The starting design is a 113-residue nanobody that sits against a helix and neighbouring loops of its target, a thioesterase family protein from Bacteroidota.

Target: MQRNRIQFTKPFQFEMQIPVRISDINYGGHVGNDSILSILHECRLNWLKQWNYTEMNAAGVGLIMADSAIQYRAEAFHGDILRAQLYVDEIGPMMFNIFYKLSAMRDAQPIDIVYARTCMVCFDYQQRTKTEIPVQLLEKLTK

Starting design: DVQLQASGGGSVQAGGSLRLSCVASQNRTTLKLVGWYRQVPGSQRERVALIFKDLRLYAGSVEGRFTISRDNAKNSIYLQMNNLKPEDSAVYYCRADNDDDYWGQGTQVTVSS

Computed backbone of the complex, before any changes:
């Protein structure tokens, strides 16, 4: 039976480096699964920051994560510097998906750590409802 | 300045089809974002369909029934509306955004049961 796999079909449009911190490490001595979501979140926030956006205000709307999928490829350890890359795809009228790759360099070799996808929904905090993606945000999502 | 002229509205029975057209008055202006919106009296204008770059986005209520298209040579935008329902009755407005936001004056669509 074939598993659903995250496949990257577009060039990454943003990247940054995120050092693994000791607080990311679980009892087993590697980056914990809950820490991966926090690392993806850090990447997403910095991606928005390049336009002075936040998740509370991206072109006038909020962004809420409706779901996520994470594929663990290899373990990461304290001392790693993760290359976090993302791109946007699968854009609907009120939501879009972000695709992420986390990788590390070990002995001058790139190692894939995580493939991930998060579904982001545009939200109007005043009316507390989902809302359409604003045109200004669409311009950024489709760079 | 861009002036948009919408046309193609009318009355039709449920299950019927209409095709709306919107022509820009100045053919030299490149239309970056184009779309169709609709408004029922007493309600806010709602986005129906949008073309932005490669994307065609539809409201959930019209997905699979309406098709937005454009002809860049004629600076024209179209909305093919199939399987029309009484709930689709509204004034339909075309929109274009090319540094400034432009709206057509609207065309009435009335769908009777």
């Amino acid at each position: 039976m074939q598993r659903n796999r995250i496949q990257f079909t577009k060039p990454f449009q943003f990247e940054m480096q995120i050092p693994v911190r000791i607080s990311d490490i679980n009892y087993g001595g590697h980056v914990g699964n809950d820490s991966i979501l926090s690392i993806l979140h850090e990447c997403r926030l910095n991606w928005l920051k390049q336009w002075n956006y936040t998740e509370m205000n991206a072109a006038g709307v909020g962004l809420i994560m409706a779901d996520s999928a994470i594929q663990y490829r290899a373990e990461a350890f304290h001392g790693d510097i993760l290359r976090a890359q993302l791109y946007v795809d699968e854009i609907g009228p009120m939501m879009f998906n972000i695709f992420y790759k986390l990788s590390a360099m070990r002995d001058a070799q790139p190692i894939d750590i995580v493939y991930a996808r998060t579904c982001m929904v545009c939200f109007d905090y005043q009316q507390r409802t989902k809302t359409e993606i604003p045109v200004q945000l669409l311009e950024k999502l489709t760079k | 300045d861009v002036q948009l002229q919408a046309s193609g509205g009318g009355s039709v029975q449920a299950g019927g089809s209409l095709r709306l057209s919107c022509v820009a008055s100045q053919n030299r202006t490149t239309l970056k974002l184009v779309g169709w919106y609709r408004q029922v009296p007493g309600s806010q204008r709602e986005r129906v369909a949008l073309i932005f770059k490669d994307l065609r986005l539809y409201a959930g209520s019209v997905e699979g029934r309406f098709t937005i298209s454009r002809d860049n040579a004629k600076n024209s935008i179209y909305l093919q509306m199939n399987n029309l329902k009484p709930e689709d009755s509204a004034v339909y407005y075309c929109r274009a955004d090319n540094d400034d936001d432009y709206w057509g004056q609207g065309t009435q669509v009335t769908v009777s049961s």

Numbering runs sequentially along each chain, not by an antibody scheme. In the binder's CDR1, Lys32 forms a salt bridge with target Glu139, and Leu33 rests on target Val135. Framework Arg47 pairs with target Glu132 and hydrogen-bonds to the backbone of target Ile133. In CDR2, Phe52 covers target Leu138, Glu139 and Thr142, Lys53 hydrogen-bonds to that threonine, Leu55 meets target Ile91, and Leu57 lies against target Gly92 and Leu138. All structures and changes in binding described here are computed, not measured.

Trial 1. What does L33I do to the starting design?

Prediction: The variant is expected to be a weaker binder. Isoleucine keeps target Val135 and adds Glu139, but binder Lys53 loses a hydrogen bond to target Thr142, which may outweigh the gain. The starting design remains the current lead.

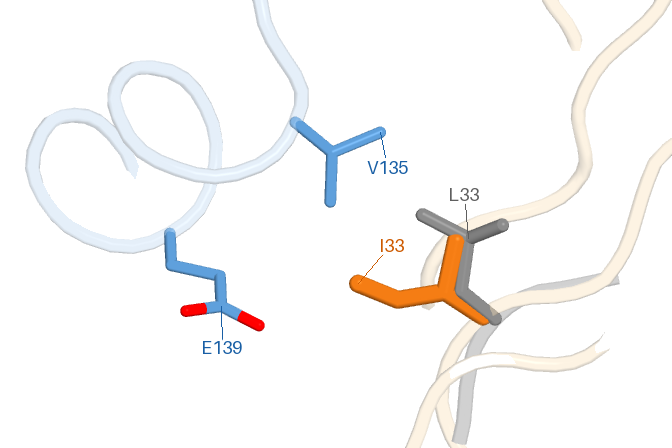
L33I near target Val135 and Glu139, with the old side chain gray, the new one orange and target residues blue. Only one of the repeated predictions is pictured each time, with dashes for its possible hydrogen bonds; the text follows the consensus of the predictions, so the two can differ.

Trial 2. How does the current lead respond to L55F?

Prediction: The result is far inferior by the score. Leucine rests on target Ile91, whereas the phenylalanine variant cannot be placed reliably, so contacts cannot explain the drop.

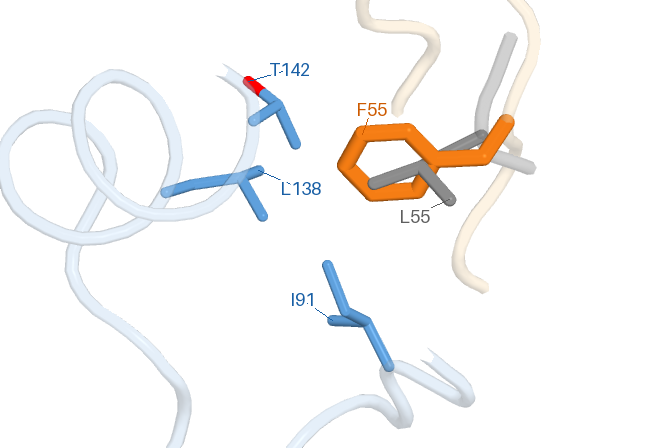
L55F with target Ile91, Leu138 and Thr142.

Trial 3. What happens with L33I/F52A?

Prediction: This design is expected to be a stronger binder and becomes the current lead. Ala52 keeps only target Leu138, while Ile33 reaches target Leu138 and Glu139 as well as Val135. Binder Lys53 again loses its hydrogen bond. Since L33I alone is unfavorable, F52A makes the difference in this pairing, perhaps because removing the ring lets isoleucine settle against the helix.

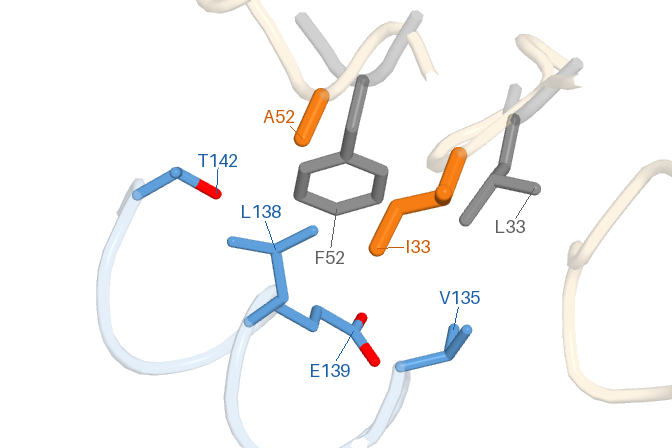
L33I/F52A with target Val135, Leu138, Glu139 and Thr142.

Trial 4. With those substitutions in place, how does L55W fare?

Prediction: It is inferior by the score and is dropped. Tryptophan retains target Ile91, adds Leu138 and hydrogen-bonds to Thr142, and binder Asp54 gains a salt bridge to target Lys10. However, binder Ile33 loses target Val135 and binder Ala52 loses target Leu138, suggesting that the bulky ring disturbs the fit along the helix.

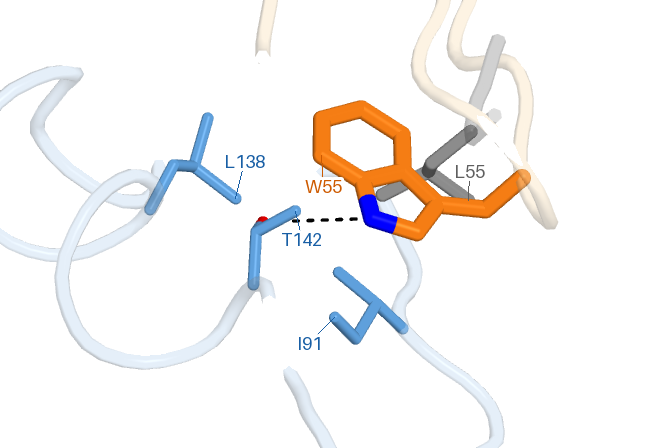
L55W beside target Ile91, Leu138 and Thr142.

Trial 5. What is the effect of D97Y, in CDR3?

Prediction: The variant is superior by the score, so the current lead now carries L33I/F52A/D97Y. Aspartate contacts only target Val135, while tyrosine spans Val135 and Gln136, and binder Lys32 gains packing against target Glu139. A neutral ring probably suits this partly hydrophobic patch better than a carboxylate does.

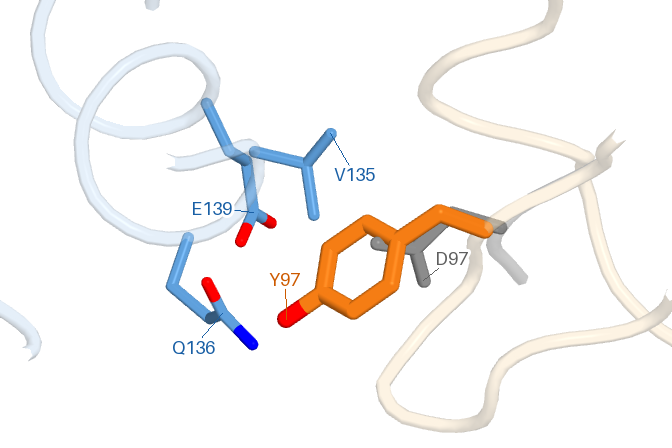
D97Y with target Val135, Gln136 and Glu139.

Trial 6. How does L57V/R95D compare?

Prediction: A weaker binder is expected, and neither substitution is kept. The shorter Val57 touches target Pro93 in place of Gly92 and Leu138, and Asp95 gives up arginine's contact with target Val135. Either loss could be responsible.

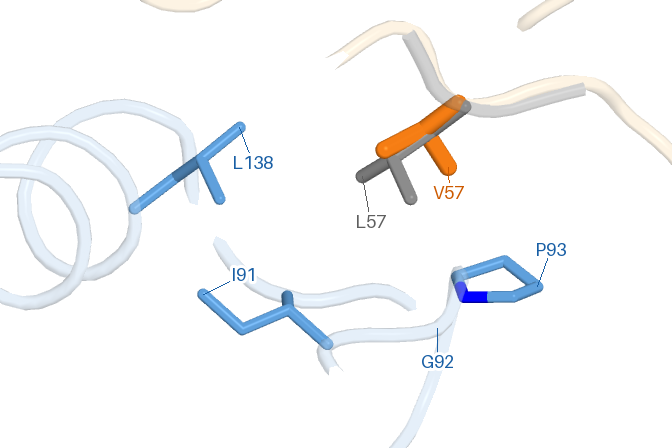
L57V with target Ile91, Gly92, Pro93 and Leu138.

Trial 7. What follows from L50R/A52F, both in CDR2?

Prediction: The pair is far inferior by the score and is discarded. Leu50 only grazes target Val135 and Leu138, whereas Arg50 forms a salt bridge with target Glu132 and hydrogen-bonds to the Ile133 backbone. Phe52 touches target Leu138 and Thr142, as alanine does in the current lead. The binder shifts, its Arg47 losing the bond to target Ile133 and its Leu57 leaving target Gly92. The two arginines may compete for one site, though the restored ring could also contribute.

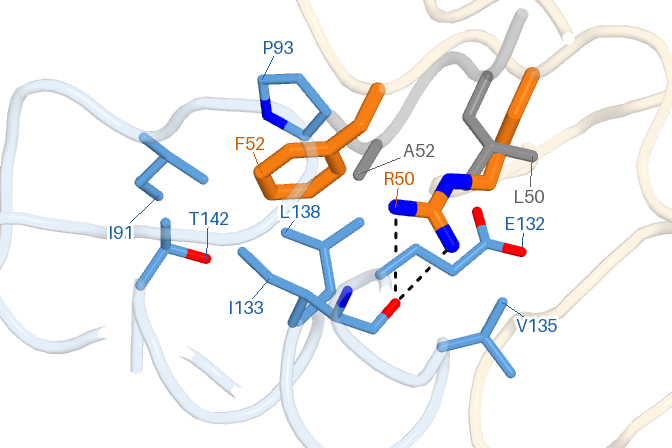
L50R/A52F with target residues including Glu132, Ile133, Val135, Leu138 and Thr142.

Trial 8. What does R28N/L31F do in CDR1?

Prediction: The variant is level by the score, and the current lead stands. Neither position holds a lasting contact with the target before or after, which probably explains the indifference.

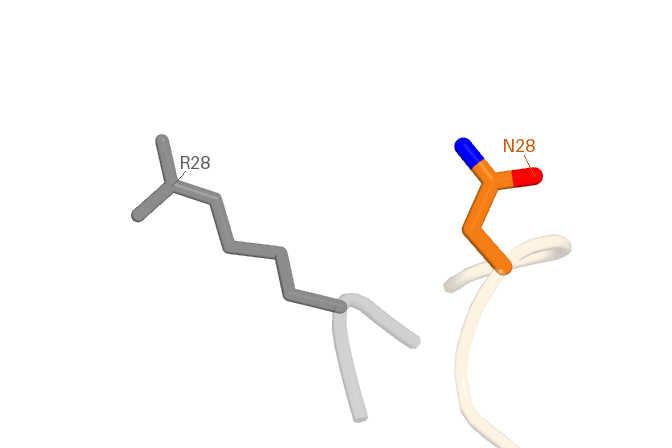
R28N, with the old binder laid onto the new pose and no target residue near enough to draw.

Trial 9. How does K32H affect the design?

Prediction: It is expected to bind about equally well and is not adopted. Histidine loses the salt bridge to target Glu139 but still touches it, adding contact with target Lys143 and a hydrogen bond to Thr142. These may compensate for the missing charge pair.

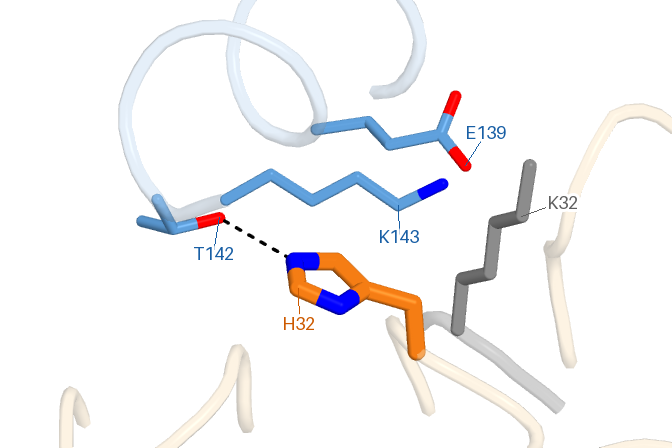
K32H with target Glu139, Thr142 and Lys143.

Trial 10. What comes of L55Y/R95L?

Prediction: The two designs are comparable by the score, so the current lead stays. Tyr55 keeps target Ile91 and Thr142 and adds hydrogen bonds to target Lys10, Asp89 and the Glu90 backbone. Leu95 only brushes target Val135, where arginine makes fuller contact. A gain and a loss may cancel, or both may matter little.

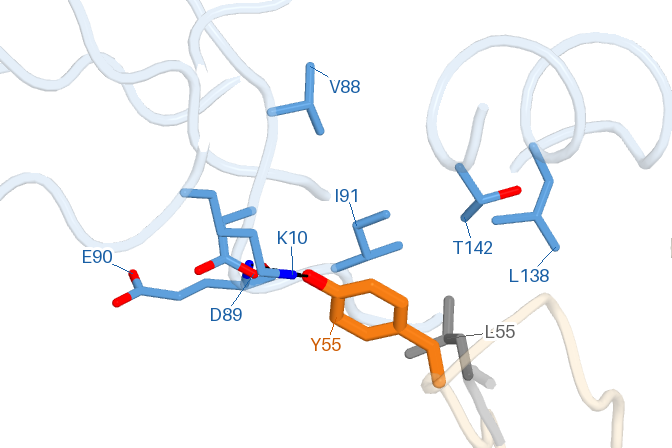
L55Y with target residues including Lys10, Asp89, Glu90, Ile91 and Thr142.

Trial 11. What is the result of L57G?

Prediction: The variant is expected to be a much weaker binder and is rejected. Glycine loses the contacts with target Gly92 and Leu138, and binder Leu55 leaves target Thr142. Leucine seems to bridge the target's loop and helix, a role that binder Leu50 does not fill by gaining contact with target Leu138.

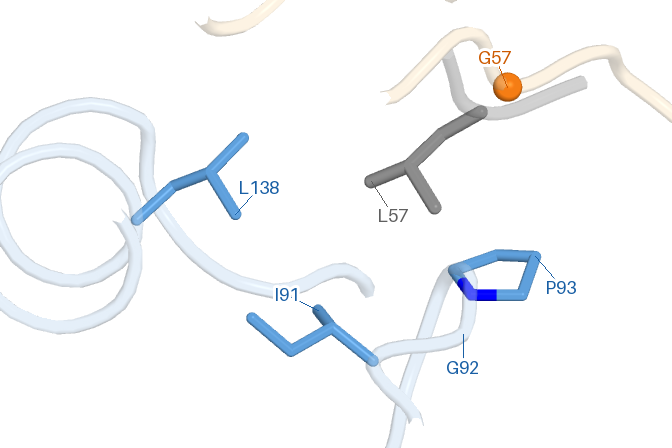
L57G with target Ile91, Gly92, Pro93 and Leu138.

Trial 12. How does D99W fare in CDR3?

Prediction: It is far inferior by the score and is not kept. Binder Asp99 lies near the like-charged target Glu139, so removing its charge might seem helpful. The tryptophan variant, however, has no dependable modelled placement, leaving the cause unclear.

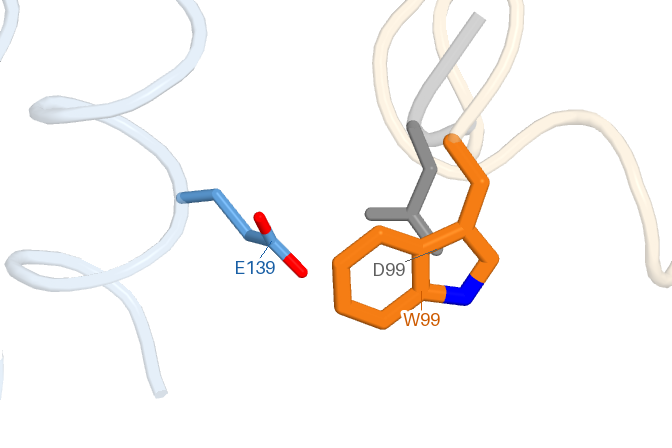
D99W near target Glu139, with the variant laid onto the earlier design's pose.

Trial 13. What happens with Y97L?

Prediction: This is expected to be a weaker binder, so tyrosine stays. Leucine holds target Val135 but loses Gln136, and binder Leu55 loses target Thr142. Hydrophobicity alone appears insufficient at position 97, where a ring covers more of the helix.

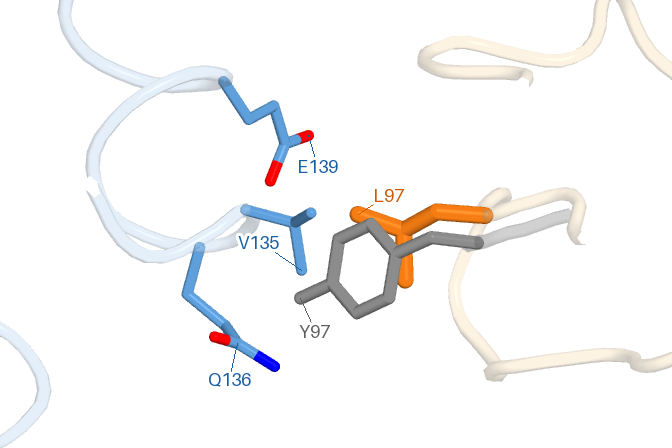
Y97L with target Val135, Gln136 and Glu139.

Trial 14. How does the current lead respond to I33G?

Prediction: A much weaker binder is expected, and isoleucine is retained. Glycine gives up target Val135, Leu138 and Glu139. Binder Ala52 and Leu55 also lose target Thr142, and binder Tyr97 loses target Gln136. Despite new contacts from binder Leu50 and Lys53, the spread of losses suggests that position 33 seats much of the interface.

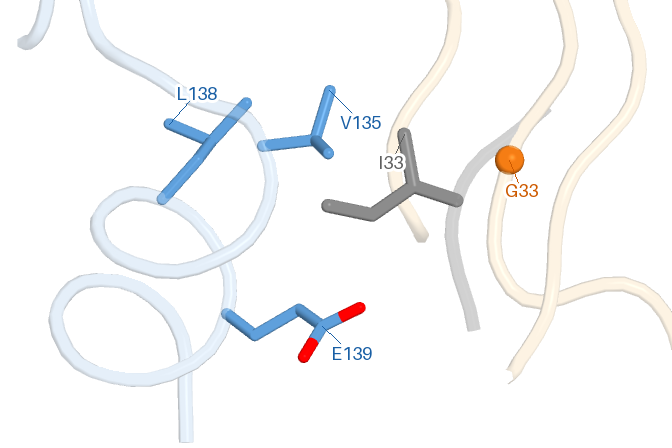
I33G with target Val135, Leu138 and Glu139.

Trial 15. What is the effect of L55F/Y58F?

Prediction: The design is essentially unchanged by the score, and the pair is not carried forward. Phe55 touches target Ile91 and Thr142 just as leucine does, and either ring at binder position 58 merely skims target Pro93. The contrast with trial 2 suggests that tolerance of Phe55 depends on the surrounding binder residues.

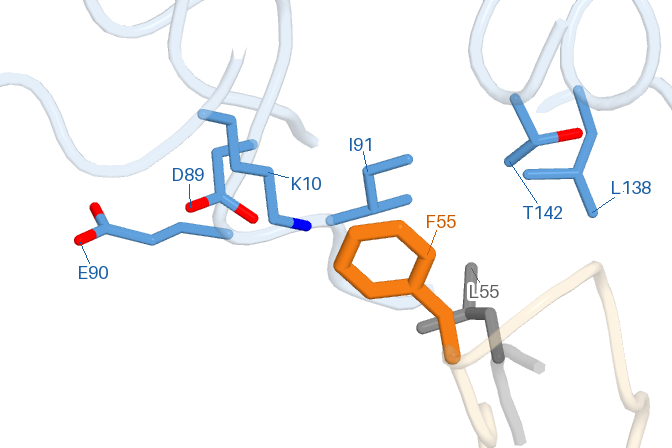
L55F with target residues including Ile91, Leu138 and Thr142.

Trial 16. How does L55V/Y97F compare?

Prediction: Similar binding is expected, and the current lead is retained. Val55 preserves contact with target Ile91 and Thr142. Phe97 keeps target Val135 and Gln136 and adds Glu139, suggesting that the ring matters more than the hydroxyl, although Y97F is not tested alone.

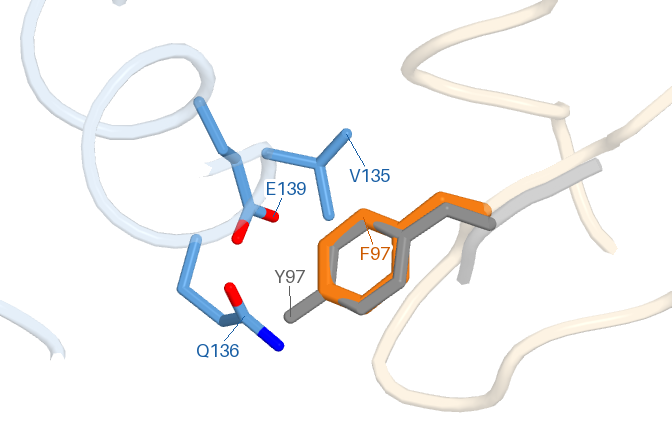
Y97F with target Val135, Gln136 and Glu139.

The best design overall is L33I/F52A/D97Y, from trial 5. It is expected to be a much stronger binder than the starting design, and its interface is modelled with confidence.

Final design: DVQLQASGGGSVQAGGSLRLSCVASQNRTTLKIVGWYRQVPGSQRERVALIAKDLRLYAGSVEGRFTISRDNAKNSIYLQMNNLKPEDSAVYYCRAYNDDDYWGQGTQVTVSS

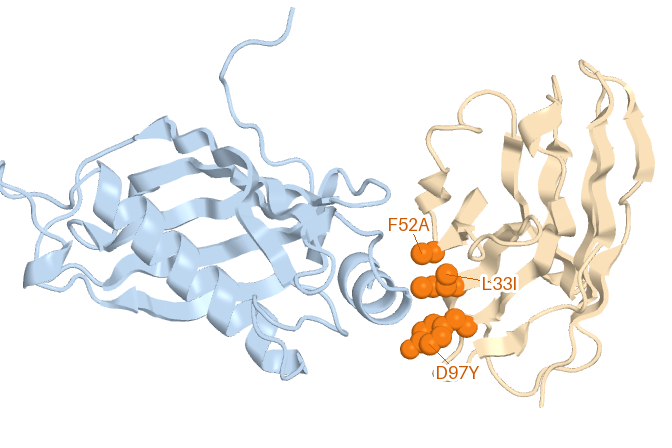
The final complex, with the target pale blue, the binder pale orange and the side chains changed by L33I/F52A/D97Y as orange spheres.

Against this target, the predictions favor close, largely hydrophobic coverage of the helix from Val135 to Thr142. On the binder, that means isoleucine at 33 paired with a small residue at 52, leucine at 57 to reach target Gly92 and Leu138, and an aromatic ring at 97 over target Val135 and Gln136. Binder Arg47 and Lys32 supply salt bridges to target Glu132 and Glu139, though histidine serves comparably at 32. Binder position 55 accepts valine, phenylalanine or tyrosine in the paired substitutions tried, with no net gain over leucine. The predictions disfavor glycine at 33 or 57, tryptophan at 55 or 99, and the pairs L57V/R95D and L50R/A52F. New contacts appear most useful when they leave the existing fit on the helix intact.